Designing a nanobody against an SCP2 domain

The chemical problem at this site was how to cover a greasy, methionine-rich helical surface while also accommodating the charged side chains and polar backbone of the strand beside it. The target was an SCP2 domain-containing protein from Gammaproteobacteria, and the binder was a nanobody (VHH).

Target sequence: MENNLDFTKDSILNRLETRVGSIDPIHGSINLIITDFANFHISDETGANHVDCNDKEADCTISVDLDIFKNIINKETTGMVAFMQGQLKVEGDMSYAMKLGELLN

Starting binder: QVKLEESGGGLVQAGGSLRLSCAASGRTSSIAASGWFRQTPGKERELVAAILPSGDLKHYADSVKGRFTISRDNAKSTVYLQMNSLKPEDTAVYYCAAVDGRRNARYWGPGTQVTVSS

Predicted complex (target, then binder):
């Protein structure tokens, strides 16, 4: 709840870069859309995972409202729970959505 | 459209076991995740377990870890929940759920009652 001051575009970008940089290449691309807030594109096209803020086509596009995203980051729910409850919209290859969900928890 | 049908519920003594089944029919190839929710009166549905069709990635609620096992048989389009060491607090209506990622649609079965007597 009181962690909302950490939810700037730059702070989320830095956290995503740290998390994806610590794991094996995802072998594809994810476009994360946080509705009316920011876009993040995750890919390993250059040989390692990297994140940028561009809205680009991806193997999987995930759409989520900011309040649901905050709940996932604050461990008030999980990506799997949010997906099963219809709080995430996923287009494309679902295996990447599950990978992102594990990464964020 | 996907149609889900649960079976296997009933009354069981504490410490006992039940196996729930959820048969899916219709456009089952579009299912991106399947799972079980449960609901007691006056509370929201709680996700109990979930499973991906293509990779054995599984999720369990903390309250059931080590006691419940989710599995699936893709050839039969059926998802199972093996419930062991049942407790009275496991008493609920259990709903099968499936999520169609391409349509962003969630489908529910009609529910099956599980009652665990002390």
């Amino acid at each position: 709840m009181e962690n909302n001051l950490d939810f700037t575009k730059d702070s989320i970008l830095n956290r995503l870069e740290t998390r994806v940089g610590s794991i094996d290449p995802i072998h594809g691309s994810i476009n994360l859309i946080i509705t009316d807030f920011a876009n993040f594109h995750i890919s390993d096209e250059t040989g390692a995972n990297h994140v940028d803020c561009n809205d680009k086509e991806a193997d999987c596009t995930i759409s989520v409202d900011l309040d649901i995203f905050k709940n996932i980051i604050n461990k008030e729910t999980t990506g799997m729970v949010a997906f099963m409850q219809g709080q995430l919209k996923v287009e494309g290859d679902m295996s990447y959505a599950m990978k992102l969900g594990e990464l964020l928890n | 459209q996907v149609k889900l049908e649960e079976s296997g519920g009933g009354l069981v003594q504490a410490g006992g076991s039940l196996r729930l089944s959820c048969a899916a029919s219709g456009r089952t190839s579009s299912i991106a995740a399947s799972g079980w929710f449960r609901q007691t009166p006056g509370k929201e549905r709680e996700l109990v377990a979930a499973i991906l069709p293509s990779g054995d990635l599984k999720h369990y609620a903390d309250s059931v870890k080590g006691r419940f096992t989710i599995s699936r048989d893709n050839a039969k389009s059926t998802v199972y929940l093996q419930m062991n060491s049942l407790k009275p607090e496991d008493t609920a209506v259990y709903y099968c759920a499936a999520v169609d990622g391409r349509r962003n649609a969630r489908y529910w079965g009609p529910g099956t009652q599980v009652t665990v007597s002390s």

Every structure and binding effect here was computed, and none was measured. Numbering is sequential along each chain, without an antibody scheme. All mutations were in the binder, and each mutant was built from, and compared with, the best design so far.

1. With S to L at position 54, the binder was predicted to bind about as tightly as before. Neither side chain at this CDR2 position made lasting contact, so the added hydrophobic surface apparently went unused. The starting design stayed.

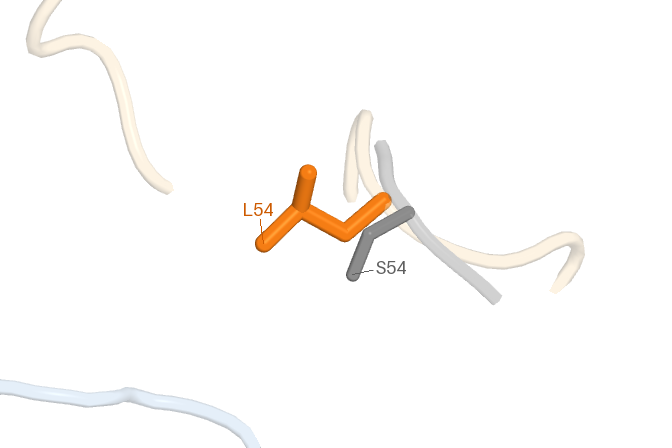
S to L at position 54, with no target residue near enough to draw; close-ups show old side chains in gray, new ones in orange and target residues in blue. In every panel, a dashed line is a polar contact in that particular model; a bond that most other predictions lack is treated as absent in the text.

2. Looking at P to S at position 53, the predicted verdict was favorable, and this became the best design so far. Neither residue steadily touched the target, so contacts did not explain the gain. Removing proline's backbone constraint may have let CDR2 settle differently.

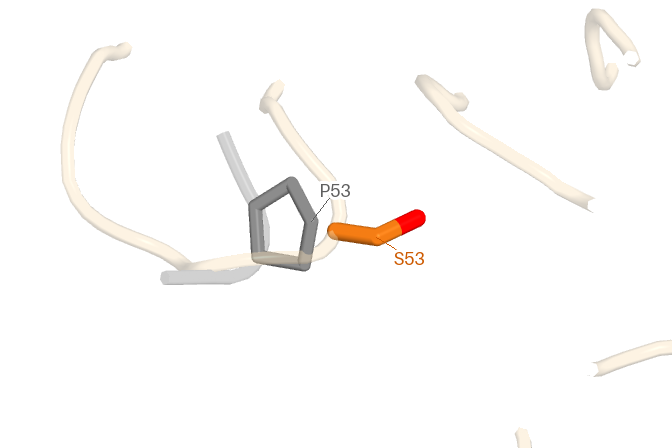
P to S at position 53, with no target residue in range.

3. When G to Y at position 35, L to I at 52 and N to L at 104 were introduced, predicted binding declined sharply. G35 had grazed target M84, L52 had met M80 and N104 had met K89, but the mutant could not be placed reliably. A tyrosine ring may have crowded the space glycine left, though no mutation was isolated. All were discarded.

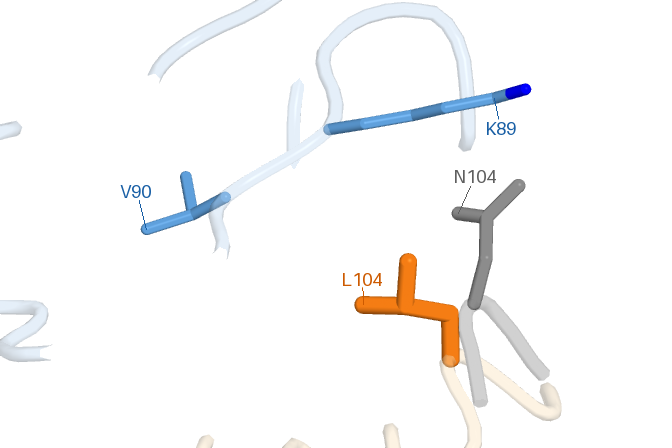
N to L at position 104, overlaid on the earlier pose near target K89 and V90.

4. A to G at position 33 seemed, in the prediction, to hurt binding and was not kept. This CDR1 alanine had rested against target F83, whereas glycine only brushed F83 and M84. Binder L52 gained contact with F83, but binder R106 lost its hydrogen bond to the target M84 backbone.

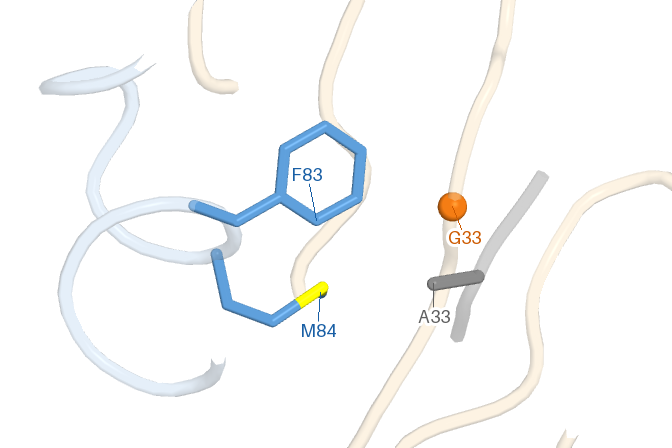
A to G at position 33, beside target F83 and M84.

5. With K to T at position 58, G to T at 101 and N to V at 104, the binder was predicted to bind more tightly, and all were carried forward. In CDR3, G101 had only skimmed target F83 and V90. T101 nestled against both and hydrogen-bonded to target G92, backbone to backbone as well as through its side chain. Threonine offers a methyl and a hydroxyl, which plausibly suited this mixed surface. V104 kept target K89 and added E91, while position 58 made no steady contact.

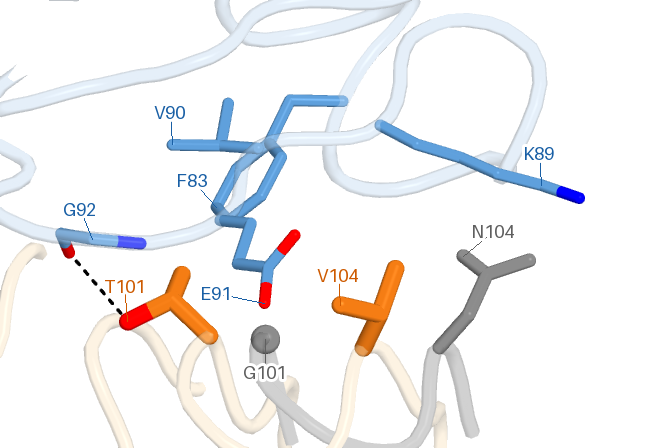
G to T at position 101 and N to V at 104, with target F83, K89, V90, E91 and G92.

6. Looking at A to P at position 32, L to I at 52 and R to N at 102, the computed verdict was strongly unfavorable, so none was kept. P32 still touched target M94, but I52 lost leucine's contact with M98, and N102 lost arginine's faint one with E91. Binder T101's hydrogen bonds to target G92 also vanished, a possible cause of the drop.

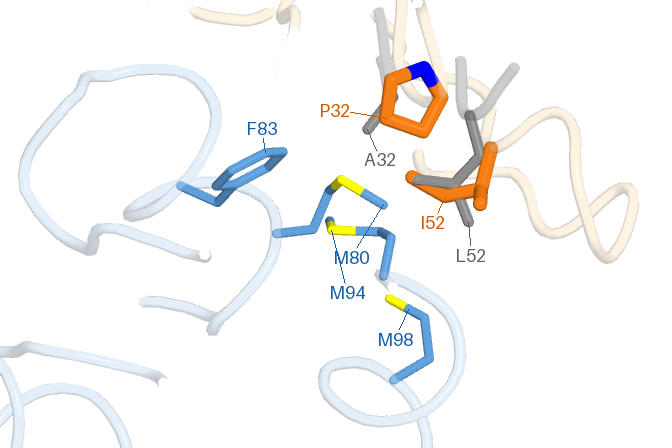
L to I at position 52 and A to P at 32, with target M80, F83, M94 and M98.

7. When S to D at position 29, A to G at 33 and S to L at 54 were introduced, predicted binding improved, giving a new best design so far. Position 29 stayed off the interface, but L54 now reached target S95. G33 gave up alanine's firm contact with target F83, while binder A32 and L52 moved against that ring. On earlier backgrounds, the glycine alone had been unfavorable and the leucine neutral, so the gain presumably reflected context or D29.

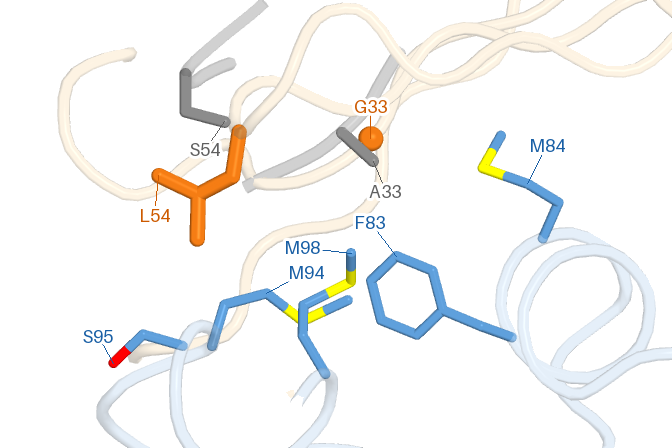
A to G at position 33 and S to L at 54, with target F83, M84, M94, S95 and M98.

8. L to H at position 52, L to I at 54 and L to P at 57 together seemed to hurt modelled binding badly and were rejected. L52 had lain among target M80, F83 and M94. The more polar histidine kept only M80 of these and reached T78, forming a hydrogen bond. I54 and P57 lost target S95 and M98, respectively, and the binder shifted. The new bond apparently could not replace the hydrophobic cover.

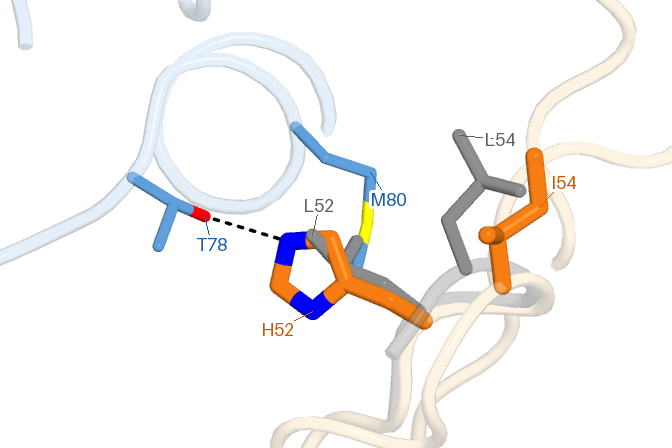
L to H at position 52 and L to I at 54, with the old binder overlaid on the new pose near target T78 and M80.

9. With L to N at position 54, T to V at 58 and R to I at 102, the binder was predicted to bind far less tightly, and the mutant was dropped. N54 lost target S95, and the light touches from position 58 to target M80 and from 102 to E91 disappeared. Binder A32 also left target F83. Blame could not be divided.

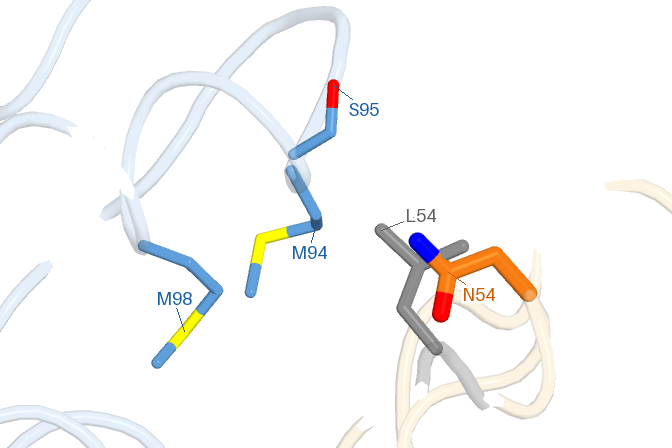
L to N at position 54, near target M94, S95 and M98.

10. Looking at S to M at position 34, L to A at 57 and V to P at 104, the predicted verdict was very unfavorable, and none was retained. M34, like serine, only grazed target M84, and A57 loosened the contact with M98. P104 lost target K89 and E91, while binder T101 lost F83 and its G92 hydrogen bonds. Proline may have distorted CDR3.

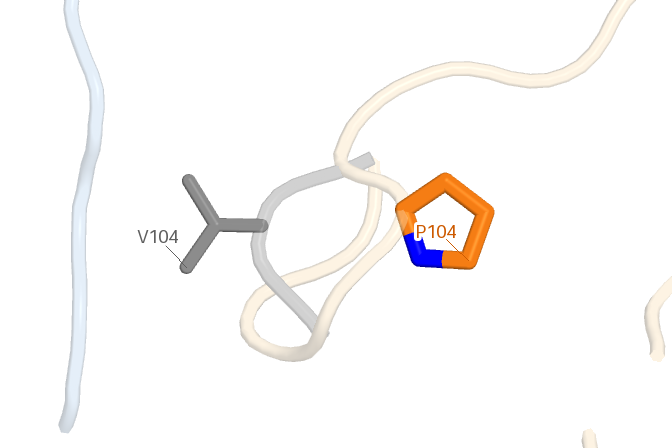
V to P at position 104, with the old binder overlaid on the new pose and no target residue in range.

11. When S to M at position 34, L to I at 54 and V to N at 104 were introduced, computed binding declined, so these were set aside too. M34 again added no firm contact. I54 kept target S95 and added M98, and N104 hydrogen-bonded to target E91, but binder T101's bonds to G92 were lost. That exchange may have been a poor trade.

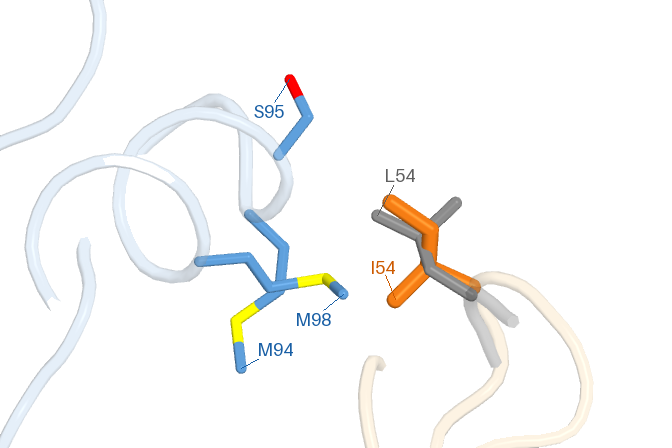
L to I at position 54, with target M94, S95 and M98.

12. L to A at position 57 seemed binding-neutral in the prediction, and leucine was retained. Alanine lost target M98 and merely brushed M80, suggesting that the M98 contact contributed little.

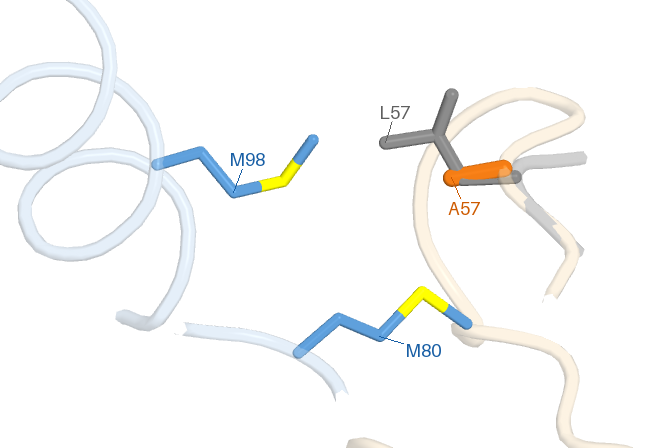
L to A at position 57, with target M80 and M98.

13. With L to A at position 54, L to G at 57 and V to L at 99, the binder was expected to bind much less tightly, and nothing was carried forward. The shortened CDR2 residues lost target S95 and M98. L99 touched target F83 and M84 as valine had, but binder A32 lost F83 and framework F37 lost Q85. The larger leucine may have nudged the surfaces apart.

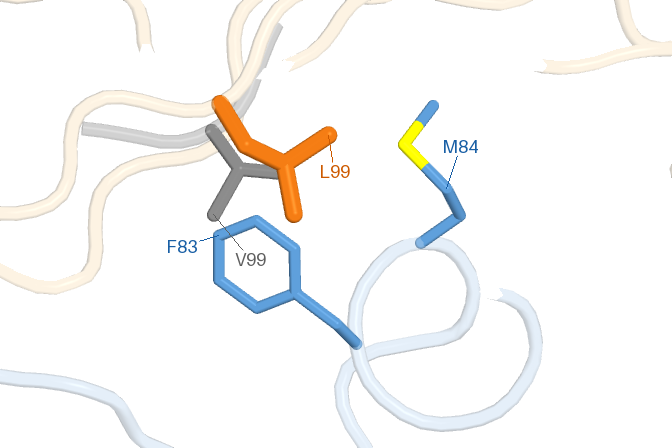
V to L at position 99, against target F83 and M84.

14. Looking at G to R at position 33, S to T at 34 and T to V at 101, the computed verdict was heavily unfavorable, and the mutant was discarded. No dependable binding arrangement emerged. Positions 33 and 34 had lain close to target M84, where arginine might not fit, and valine lacked the hydroxyl that T101 had offered target G92.

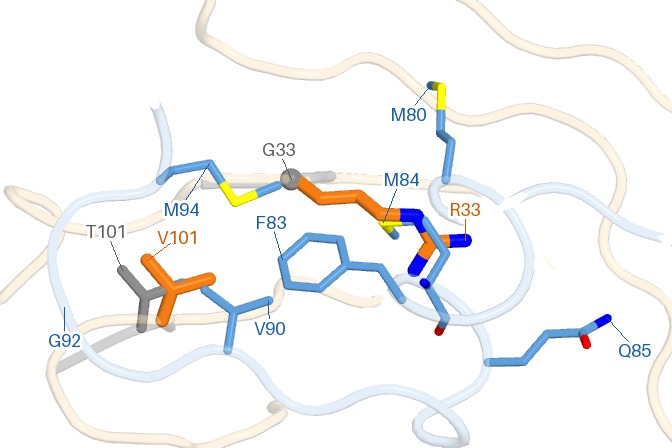
T to V at position 101 and G to R at 33, overlaid on the earlier pose near target F83, M84, V90 and G92.

15. When L to Y at position 57, T to V at 58 and V to L at 104 were introduced, predicted binding fell steeply, and all were dropped. Y57 moved from target M98 to S95, which binder L54 lost. V58 no longer brushed target M80, and L104 kept K89 but lost E91. Binder T101 traded its main-chain pairing with target G92 for a bond to the V90 backbone, suggesting that CDR3 had slipped.

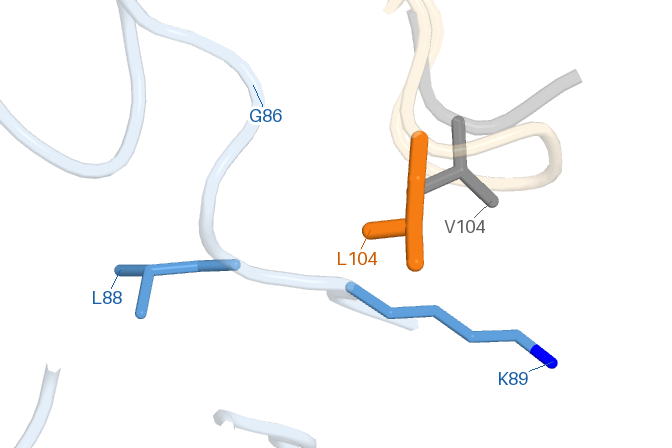
V to L at position 104, with the old binder overlaid on the new pose near target G86, L88 and K89.

16. L to R at position 57, D to E at 100 and R to S at 102 seemed to hurt predicted binding greatly and were not kept. R57 still touched target M98. The faint contact at 100 moved from target V90 to F83, and that at 102 from E91 to V90. Binder T101 lost V90 and its main-chain pairing with G92, so its neighbors may have been helping to position it.

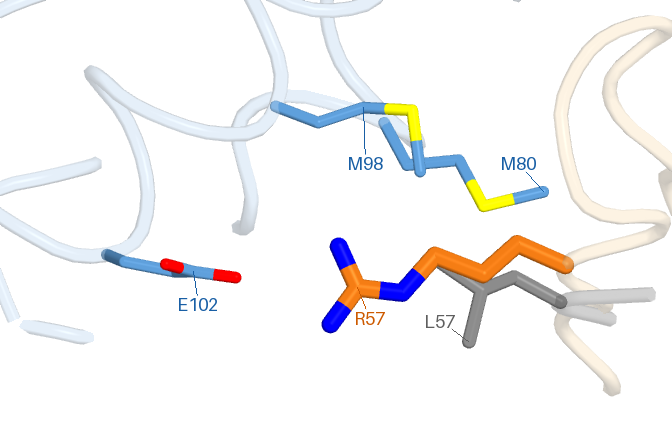
L to R at position 57, with target M80, M98 and E102.

17. With T to G at position 101, the binder was predicted to bind far less tightly, so threonine stayed. Glycine lost target F83, V90 and G92, and the binder shifted. This single mutation gave the clearest evidence that T101 anchored the modelled interface.

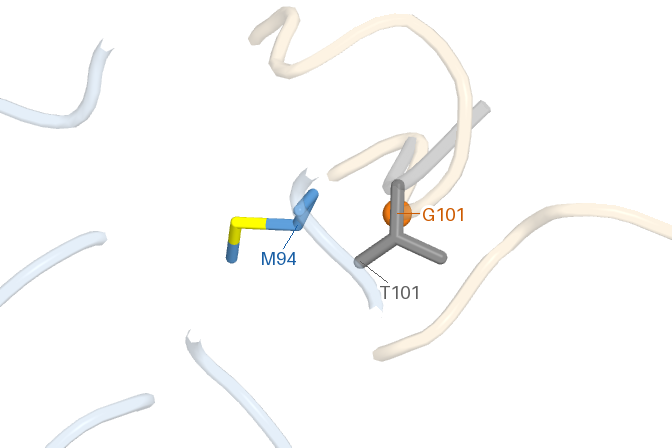
T to G at position 101, with the old binder overlaid on the new pose near target M94.

18. Looking at A to F at position 32, L to F at 57 and R to K at 106, the predicted verdict was strongly unfavorable, and none was adopted. The complex could not be modelled with confidence. Phenylalanine may have overfilled A32's place against target F83 and M94, or suited M98 poorly at 57. Lysine also lacked the guanidinium with which R106 had hydrogen-bonded to the target M84 and Q85 backbone.

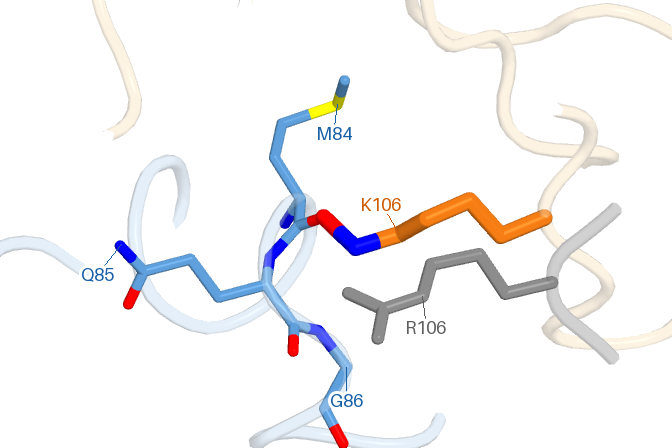
R to K at position 106, near target M84, Q85 and G86.

The best design overall was mutant 7, combining the mutations from mutants 2, 5 and 7. It had a confidently modelled interface and was predicted to bind far better than the start.

Final binder: QVKLEESGGGLVQAGGSLRLSCAASGRTDSIAGSGWFRQTPGKERELVAAILSLGDLTHYADSVKGRFTISRDNAKSTVYLQMNSLKPEDTAVYYCAAVDTRRVARYWGPGTQVTVSS

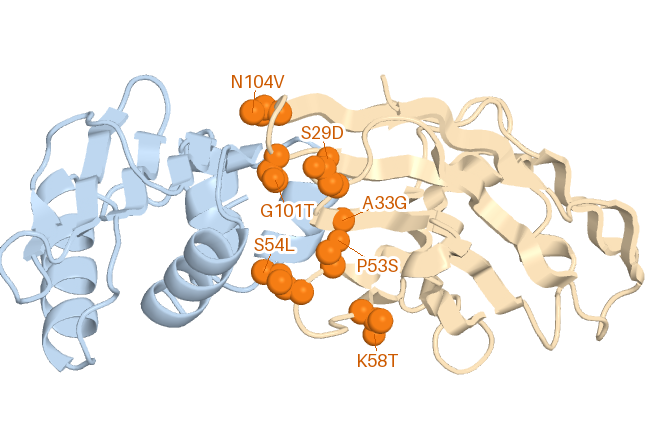
The final complex, with the target pale blue, the binder pale orange and side chains that differ from the start as orange spheres.

The predictions favored compact hydrophobic cover for the target's M80, V81, F83, M84 and M94, supplied chiefly by binder A32, L47, A50, L52 and V99. They also favored polar partners for exposed backbone: threonine at binder position 101 for target G92, and arginine at 106 for target M84 and Q85. Binder V104 lay against target K89 and E91, and L54 against S95, while position 57 tolerated alanine. Only T101 was shown by a single mutation to matter greatly, so the other preferences were less certain. The predictions argued against bulky residues at 32, 33 and 35, histidine at 52, and changes that disturbed the pairing of binder T101 with target G92.